The target was a bacterial cytidyltransferase-related enzyme, or possibly one domain of it: MTTAITFGAFDLLHYGHLRLLARMAEMASHVIVGLATDEVIMACGKAAPFYRFEIRQEMLLHTCYVNQVLRHGSAIDGGGRVKIIQEKIDFVQSHQVNLVVMGSDWRGEYDFLKPYCDVCYLERTPDISTTKIKQQLSGAVMAD

The starting binder was a nanobody, numbered here sequentially along its chain: EVQLVESGGGLVQAGGSLRLSCVASGIDISDDALAWYRQPPGNERDWVATIVGEMPTYADSVKGRFTVSRDNAKNTLYLQMNSLEPEDTATYYCWDLDYGIWGQGTLVTVSS

This is the structural model for those sequences.
Amino acid sequence: MTTAITFGAFDLLHYGHLRLLARMAEMASHVIVGLATDEVIMACGKAAPFYRFEIRQEMLLHTCYVNQVLRHGSAIDGGGRVKIIQEKIDFVQSHQVNLVVMGSDWRGEYDFLKPYCDVCYLERTPDISTTKIKQQLSGAVMAD
Amino acid sequence: EVQLVESGGGLVQAGGSLRLSCVASGIDISDDALAWYRQPPGNERDWVATIVGEMPTYADSVKGRFTVSRDNAKNTLYLQMNSLEPEDTATYYCWDLDYGIWGQGTLVTVSS
């Protein structure tokens, strides 16, 4: 059976996320999401996610596409840094992942996984992102 | 101030060798996942090699010719490039994958 994984925050789950997951489900019989913890998202310089990890996980598992969610970001060294790259490799190996699927905005950046499995970059859905959704909501409030 | 600084690039004849260095300052890279990428003129960056702990991995195009290593005492990542070909012409970048920063790059030109 073919197992695929994708990594991300999946905050404010939207139709762009669902289209990616749907395409993964066409390519693999078991779809895993390596879901970034709130701490990892913030450590990368981003704002705190709108939905905390447990809610983002719940929403993903209620799709018809996602079979499993892994907590991604559990390893923190004594210096406060997160060892996220080794964790990605560990997930791919321990879950016998055949394919990593990322949006094309990430092209090349997951190639370090190529020794372990296939890596595929899919064209993203245009005109949708969590950032754009947040901006539009803030603009609507301010447009009195 | 956190920086990665590559050096050792230059002009070399096909079949030749170069050793690139990437010196880190402002962070300790001893336990980090580190990588080399290259950007050929007019093209996107391509993955070259990664080292995680003591485990190196390589793109097929460089396997057997390039060797990645690190010297933790000097806070430095290396790329030994042998049997260079004109297709290896590129700007080479080091990347600390765990910290999420890139170097400024060093140009390697392989002439035939």

The site had two main parts. One stretch of the target ran from Gly79 to Ile89, with basic Arg81 and Lys83 near the hydrophobic Ile85. The other ran from Asp105 to Tyr116 and mixed acidic residues with the rings of Trp106, Phe112 and Pro115. Ala43, Cys44 and Lys46 completed the surface. The nanobody met it with all three CDRs and with framework residues Tyr37 and Trp47.

Every structure and effect on binding described here was computed, and none was measured. Each round made one replacement in the reference, meaning the best design up to that point.

## Round 1: position 99

With tyrosine 99 changed to leucine in CDR3, the binder was predicted to be a much stronger hit than the starting design. The tyrosine had only grazed the target's Arg81, whereas leucine lay against it. An arginine's aliphatic stem can partner a hydrophobic side chain, and leucine may have fitted it better. This variant became the reference.

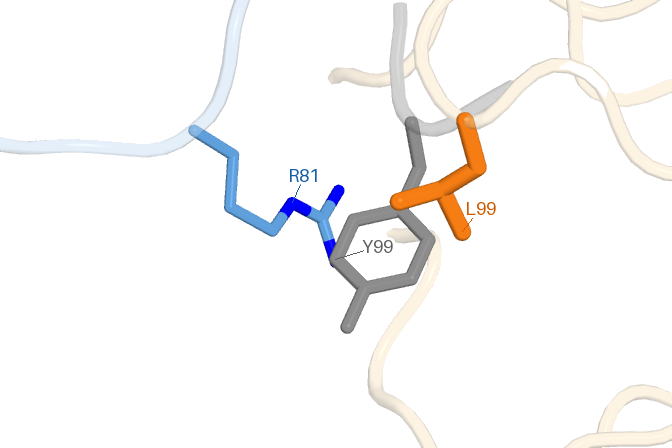
Tyrosine 99 to leucine beside target Arg81, with the old side chain gray, the new one orange and target residues blue. Here and below, any dashes link polar atoms that lie close in one sampled model; the text follows the consensus of the predictions, so the two can differ.

## Round 2: position 100

Glycine 100 to arginine, also in CDR3, favored binding in the prediction. Glycine had made no consistent contact, but arginine rested against the target's Trp106 and formed a salt bridge with Glu109. A long, positive side chain suits an aromatic ring with a carboxylate nearby, which probably explains the gain. Arg100 joined Leu99 in the reference.

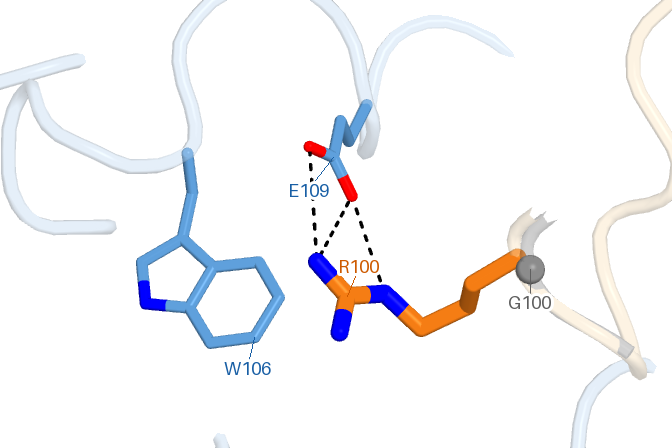
Glycine 100 to arginine, with target Trp106 and Glu109.

## Round 3: position 32

With aspartate 32 changed to tryptophan in CDR1, the modelled interaction lost strength. Aspartate had formed salt bridges with the target's Arg81 and Lys83. Tryptophan lay across both and Val82, and the binder's Asp98 picked up Ile85, but the added contact apparently did not repay the lost charge pairing. Asp32 stayed.

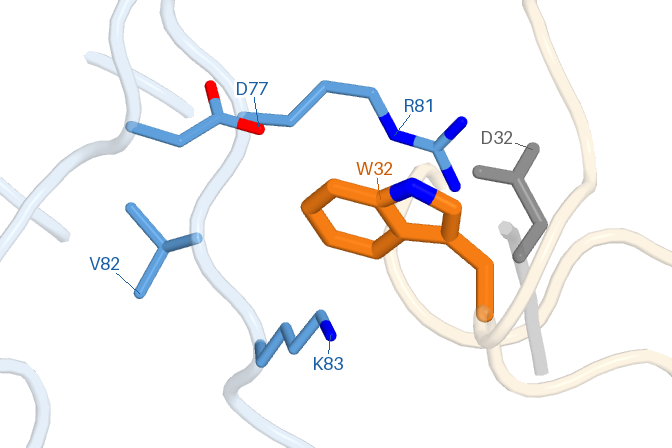
Aspartate 32 to tryptophan, with target Asp77, Arg81, Val82 and Lys83.

## Round 4: position 99

Leucine 99 to phenylalanine was a predicted loss for binding. Phenylalanine leaned on the target's Arg81, which leucine only brushed in the current reference, so the contacts do not explain the result. Since tyrosine had also done worse than leucine, an aromatic ring may fit poorly here. Leucine was kept.

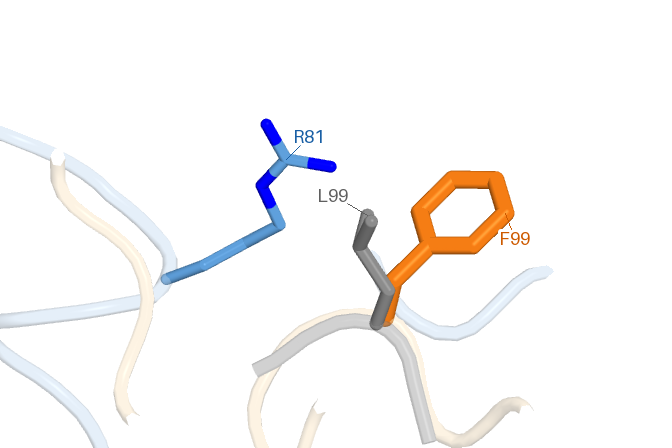
Leucine 99 to phenylalanine beside target Arg81.

## Round 5: position 97

Leucine 97 to arginine in CDR3 seemed, by computation, to hurt binding badly. Leucine had sat against the target's Ile85 and Phe112, linking the two parts of the site. The variant could not be placed reliably on the target, so its contacts are unknown. Burying a charge between two hydrophobic side chains would probably be costly, and Leu97 remained.

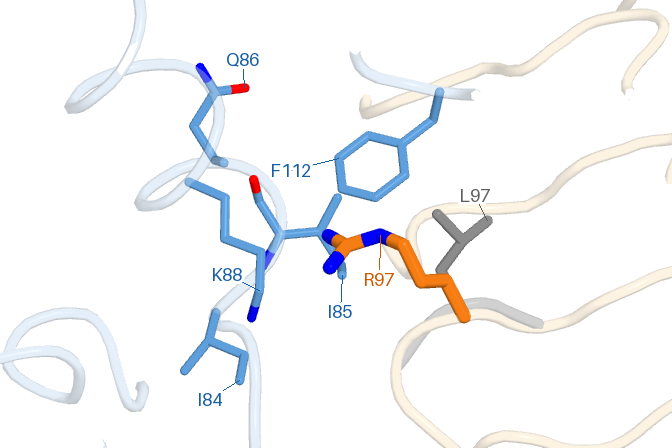
Leucine 97 to arginine, laid onto the earlier design's pose, with target Ile84, Ile85, Gln86, Lys88 and Phe112.

## Round 6: position 57

When threonine 57 to aspartate was modelled in CDR2, the stability of the complex was essentially unaffected. Aspartate kept threonine's contact with the target's Pro115 and also reached Tyr116, forming a hydrogen bond with it. That bond may only have offset the cost of drawing a carboxylate away from water. The reference kept threonine.

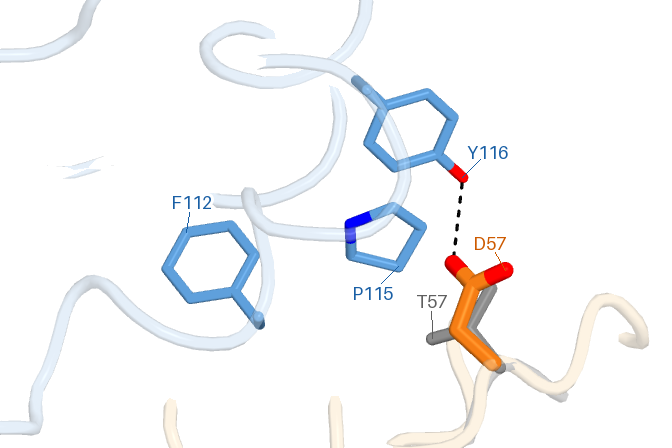
Threonine 57 to aspartate, with target Phe112, Pro115 and Tyr116.

## Round 7: position 33

The binder with alanine 33 changed to valine, in CDR1, was a much weaker predicted hit. Valine kept alanine's contact with the target's Ile85 and added Val82, while the binder's Thr57 gained Tyr116. However, the binder's Asp28 lost its backbone hydrogen bond to Arg81, Asp32 lost its salt bridge to that arginine, and Tyr37 lost its packing against Gly108. Two extra methyl groups seem to have been enough to disturb a close fit. Alanine stayed.

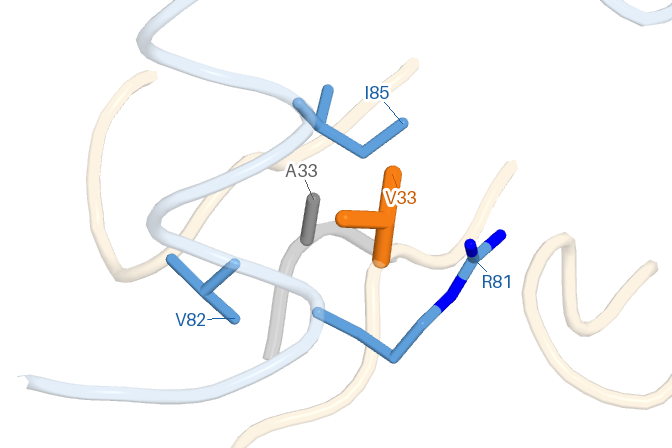
Alanine 33 to valine, with target Arg81, Val82 and Ile85.

## Round 8: position 99

Leucine 99 to isoleucine disfavored binding in the model. Like phenylalanine, isoleucine made fuller contact with the target's Arg81 than leucine did, so again the contacts offer no explanation. The two isomers differ in where they branch, which suggests that shape mattered beyond hydrophobicity. Leu99 was retained.

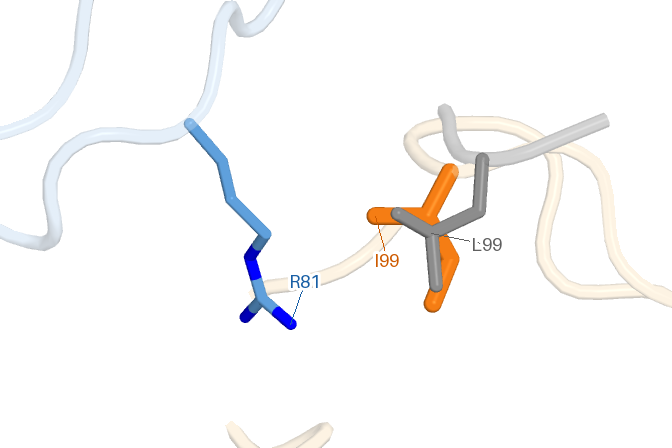
Leucine 99 to isoleucine beside target Arg81.

## Round 9: position 50

Changing threonine 50 to aspartate in CDR2 cost the predicted interaction a great deal of strength. Threonine had rested against the target's Phe112, and aspartate scarcely reached it. The replacement probably both loosened the fit and left a charge beside a nonpolar ring. It was not carried forward.

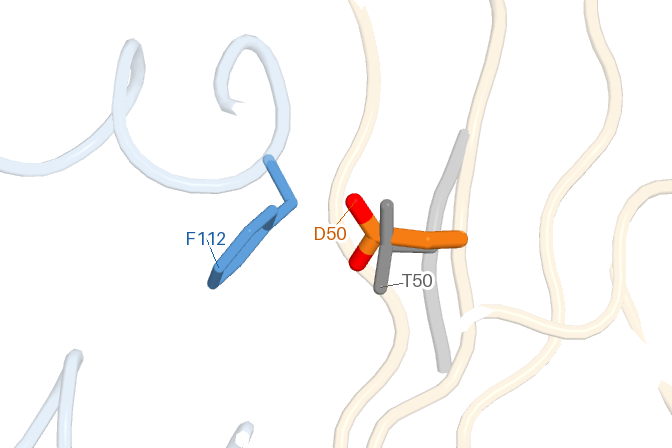
Threonine 50 to aspartate beside target Phe112.

## Round 10: position 52

Valine 52 to lysine, also in CDR2, was a large computed loss for binding. Valine had nestled against the target's Gln86 and Ile89, while the lysine variant yielded no trustworthy arrangement of the complex. A long, polar side chain may be a poor substitute for a compact hydrophobic one here. Valine stayed.

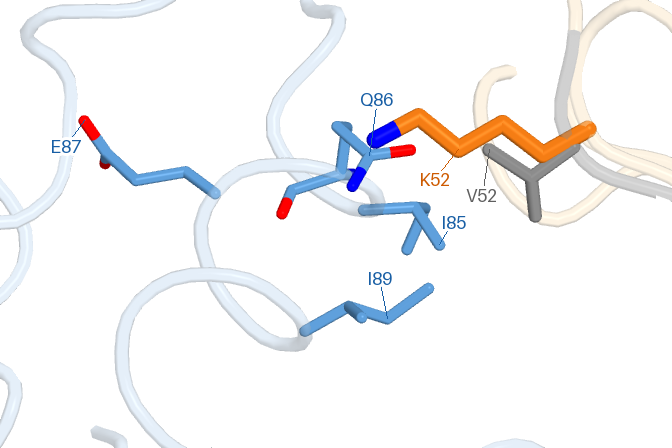
Valine 52 to lysine, laid onto the earlier design's pose, with target Ile85, Gln86, Glu87 and Ile89.

## Round 11: position 28

Aspartate 28 to tyrosine in CDR1 seemed to matter little for predicted binding. The backbone hydrogen bond to the target's Arg81 disappeared, and tyrosine found no lasting partner. That bond therefore probably contributed little. The reference was unchanged.

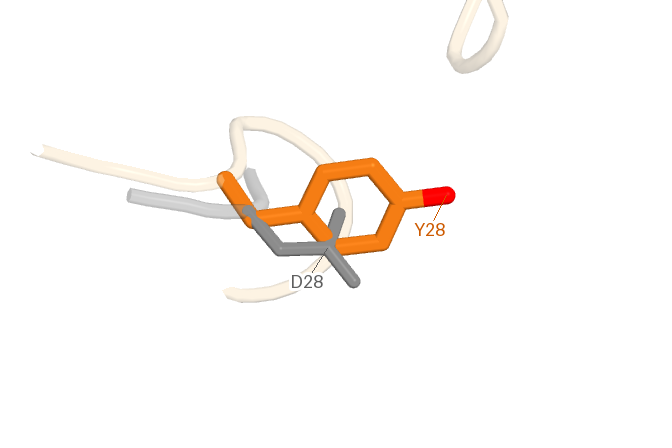
Aspartate 28 to tyrosine, with no target residue close enough to be drawn.

## Round 12: position 98

When aspartate 98 to isoleucine was modelled in CDR3, the complex was about as stable as the reference. Aspartate had lain against the target's Lys83, whereas isoleucine met Cys44, Arg81 and Ile85. The binder's Asp31 gained contact with Gly80 and a hydrogen bond to the Arg81 backbone, while Asp28 lost its bond to Arg81. The acid was evidently dispensable, but the new contacts brought no net benefit, and isoleucine was not adopted.

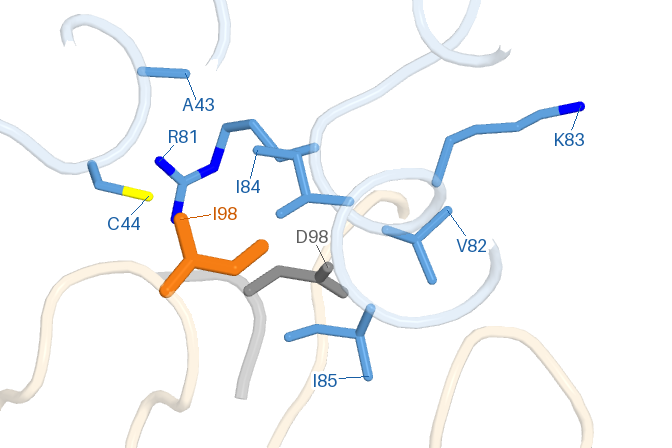
Aspartate 98 to isoleucine, with target residues including Cys44, Arg81, Lys83 and Ile85.

## Round 13: position 50

With threonine 50 changed to glycine, the binder was predicted to be a far weaker hit. This position lost its contact with the target's Phe112, and the nanobody shifted. Its Tyr37 gave up both the hydrogen bond and the packing with Gly108, its Trp47 traded Asp111 for Gly108 and Glu109, and its Asp32 came to lie against Arg81. Threonine, which was kept, may help seat the neighboring framework on the target.

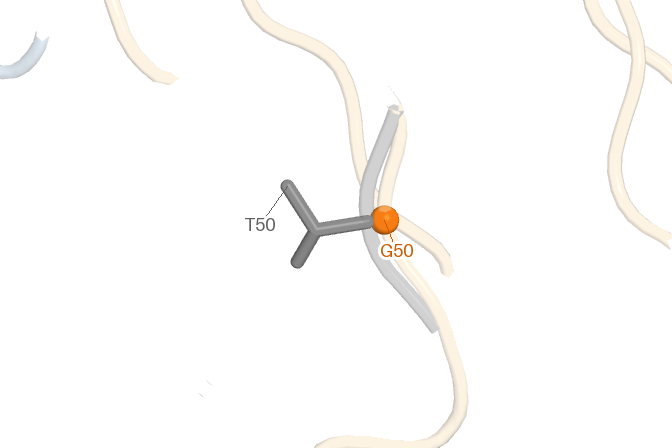
Threonine 50 to glycine, with the old binder laid onto the new pose and no target residue close enough to be drawn.

## Round 14: position 52

Valine 52 to glutamine strongly disfavored binding in the prediction. As with lysine, no dependable binding mode emerged to compare with valine's fit against the target's Gln86 and Ile89. Glutamine is neutral, so charge alone could not account for both results, and length or polarity was the likelier problem. Val52 remained.

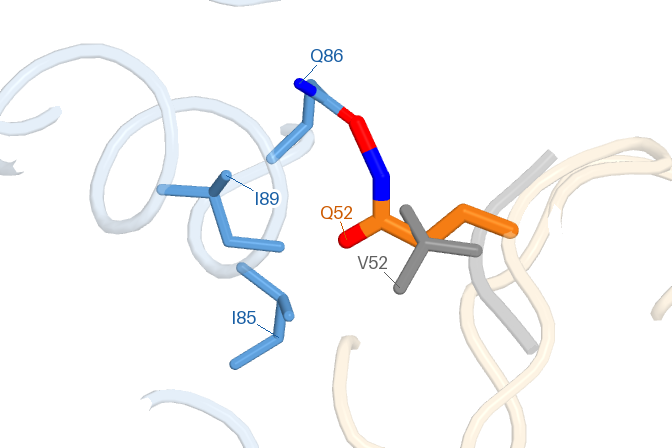
Valine 52 to glutamine, with target Ile85, Gln86 and Ile89.

## Round 15: position 32

The aspartate 32 to glycine variant made a weaker modelled interaction than the reference. Both salt bridges vanished, and glycine only skimmed the target's Arg81 and Val82. With a large and a minimal replacement both doing worse, the missing negative charge was the simplest shared explanation. Aspartate was kept.

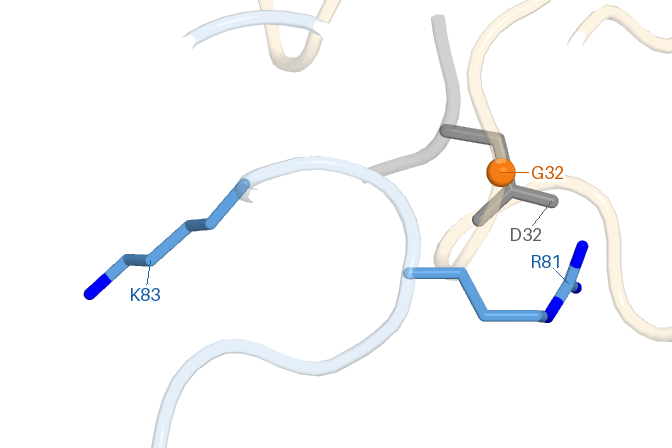
Aspartate 32 to glycine, with target Arg81 and Lys83.

## Round 16: position 50

Threonine 50 to leucine was a large predicted loss for binding. Leucine still lay against the target's Phe112, so the contacts do not account for the drop. Taken with aspartate and glycine, the result suggests a need for threonine's particular size and branching, or perhaps its hydroxyl. Thr50 stayed.

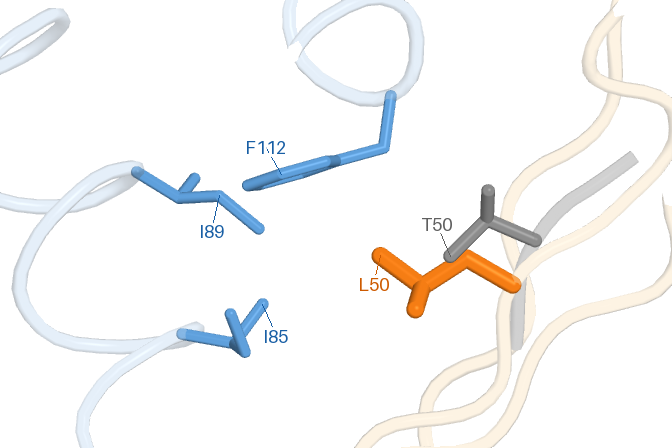
Threonine 50 to leucine, with target Ile85, Ile89 and Phe112.

## Round 17: position 98

Aspartate 98 to alanine appeared to help binding in the model. Alanine exchanged the contact with the target's Lys83 for contacts with Arg81 and Ile85. In the binder, Asp31 formed a backbone-to-backbone hydrogen bond with Arg81, Asp32 settled against that residue and Leu99 reached Cys44, although Asp28 lost its bond to Arg81. Isoleucine had also reached Arg81 and Ile85 without a gain, so alanine's small size may have let its neighbors fit better. This variant became the reference.

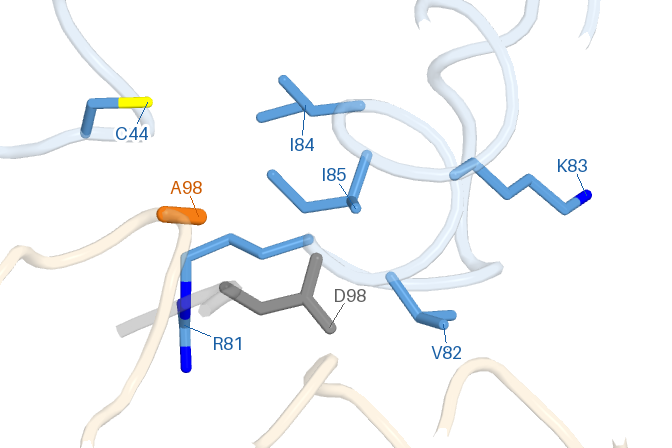
Aspartate 98 to alanine, with target residues including Cys44, Arg81, Lys83 and Ile85.

## The best design and its site

The best design carried three adjacent CDR3 replacements: aspartate 98 to alanine, tyrosine 99 to leucine and glycine 100 to arginine. It was predicted to bind far better than the starting nanobody, with a confidently modelled interface.

Its sequence was: EVQLVESGGGLVQAGGSLRLSCVASGIDISDDALAWYRQPPGNERDWVATIVGEMPTYADSVKGRFTVSRDNAKNTLYLQMNSLEPEDTATYYCWDLALRIWGQGTLVTVSS

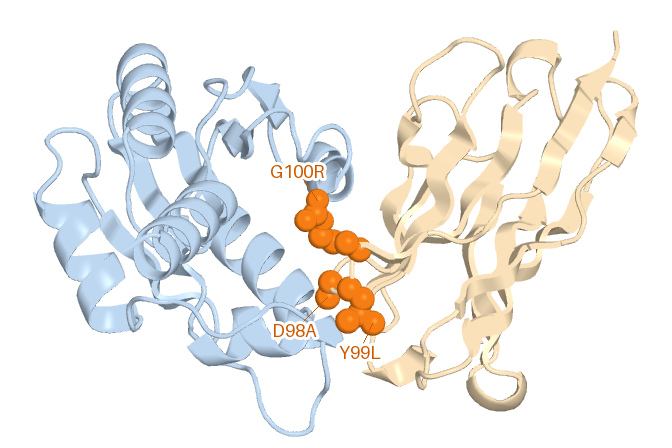
The whole final complex, with the target pale blue, the binder pale orange and the side chains that differ from the start as orange spheres.

The predictions favored a close fit over the target's hydrophobic residues. On the binder, that meant a small alanine at 33 against Ile85, leucine at 97 spanning Ile85 and Phe112, threonine at 50 against Phe112, and a compact valine at 52 by Gln86. Alanine at 98 and leucine at 99 suited the surface around Arg81. The binder's Tyr37, Trp47 and Trp95 contacted the stretch from Gly108 to Pro115, but were never varied.

Charge was favored where it had a partner: aspartate at 32 for the target's Arg81, and arginine at 100 for Glu109 and Trp106, despite the like charge of Lys46 nearby. Positions 28 and 57 each tolerated the one replacement tried.

The models argued against long polar side chains at 52 and 97, extra bulk at 33, removing the acid at 32, aromatic rings or isoleucine at 99, and every alternative tried at 50. Added contact was a poor guide by itself, since several variants touched more of the target and were predicted to bind no better, or worse.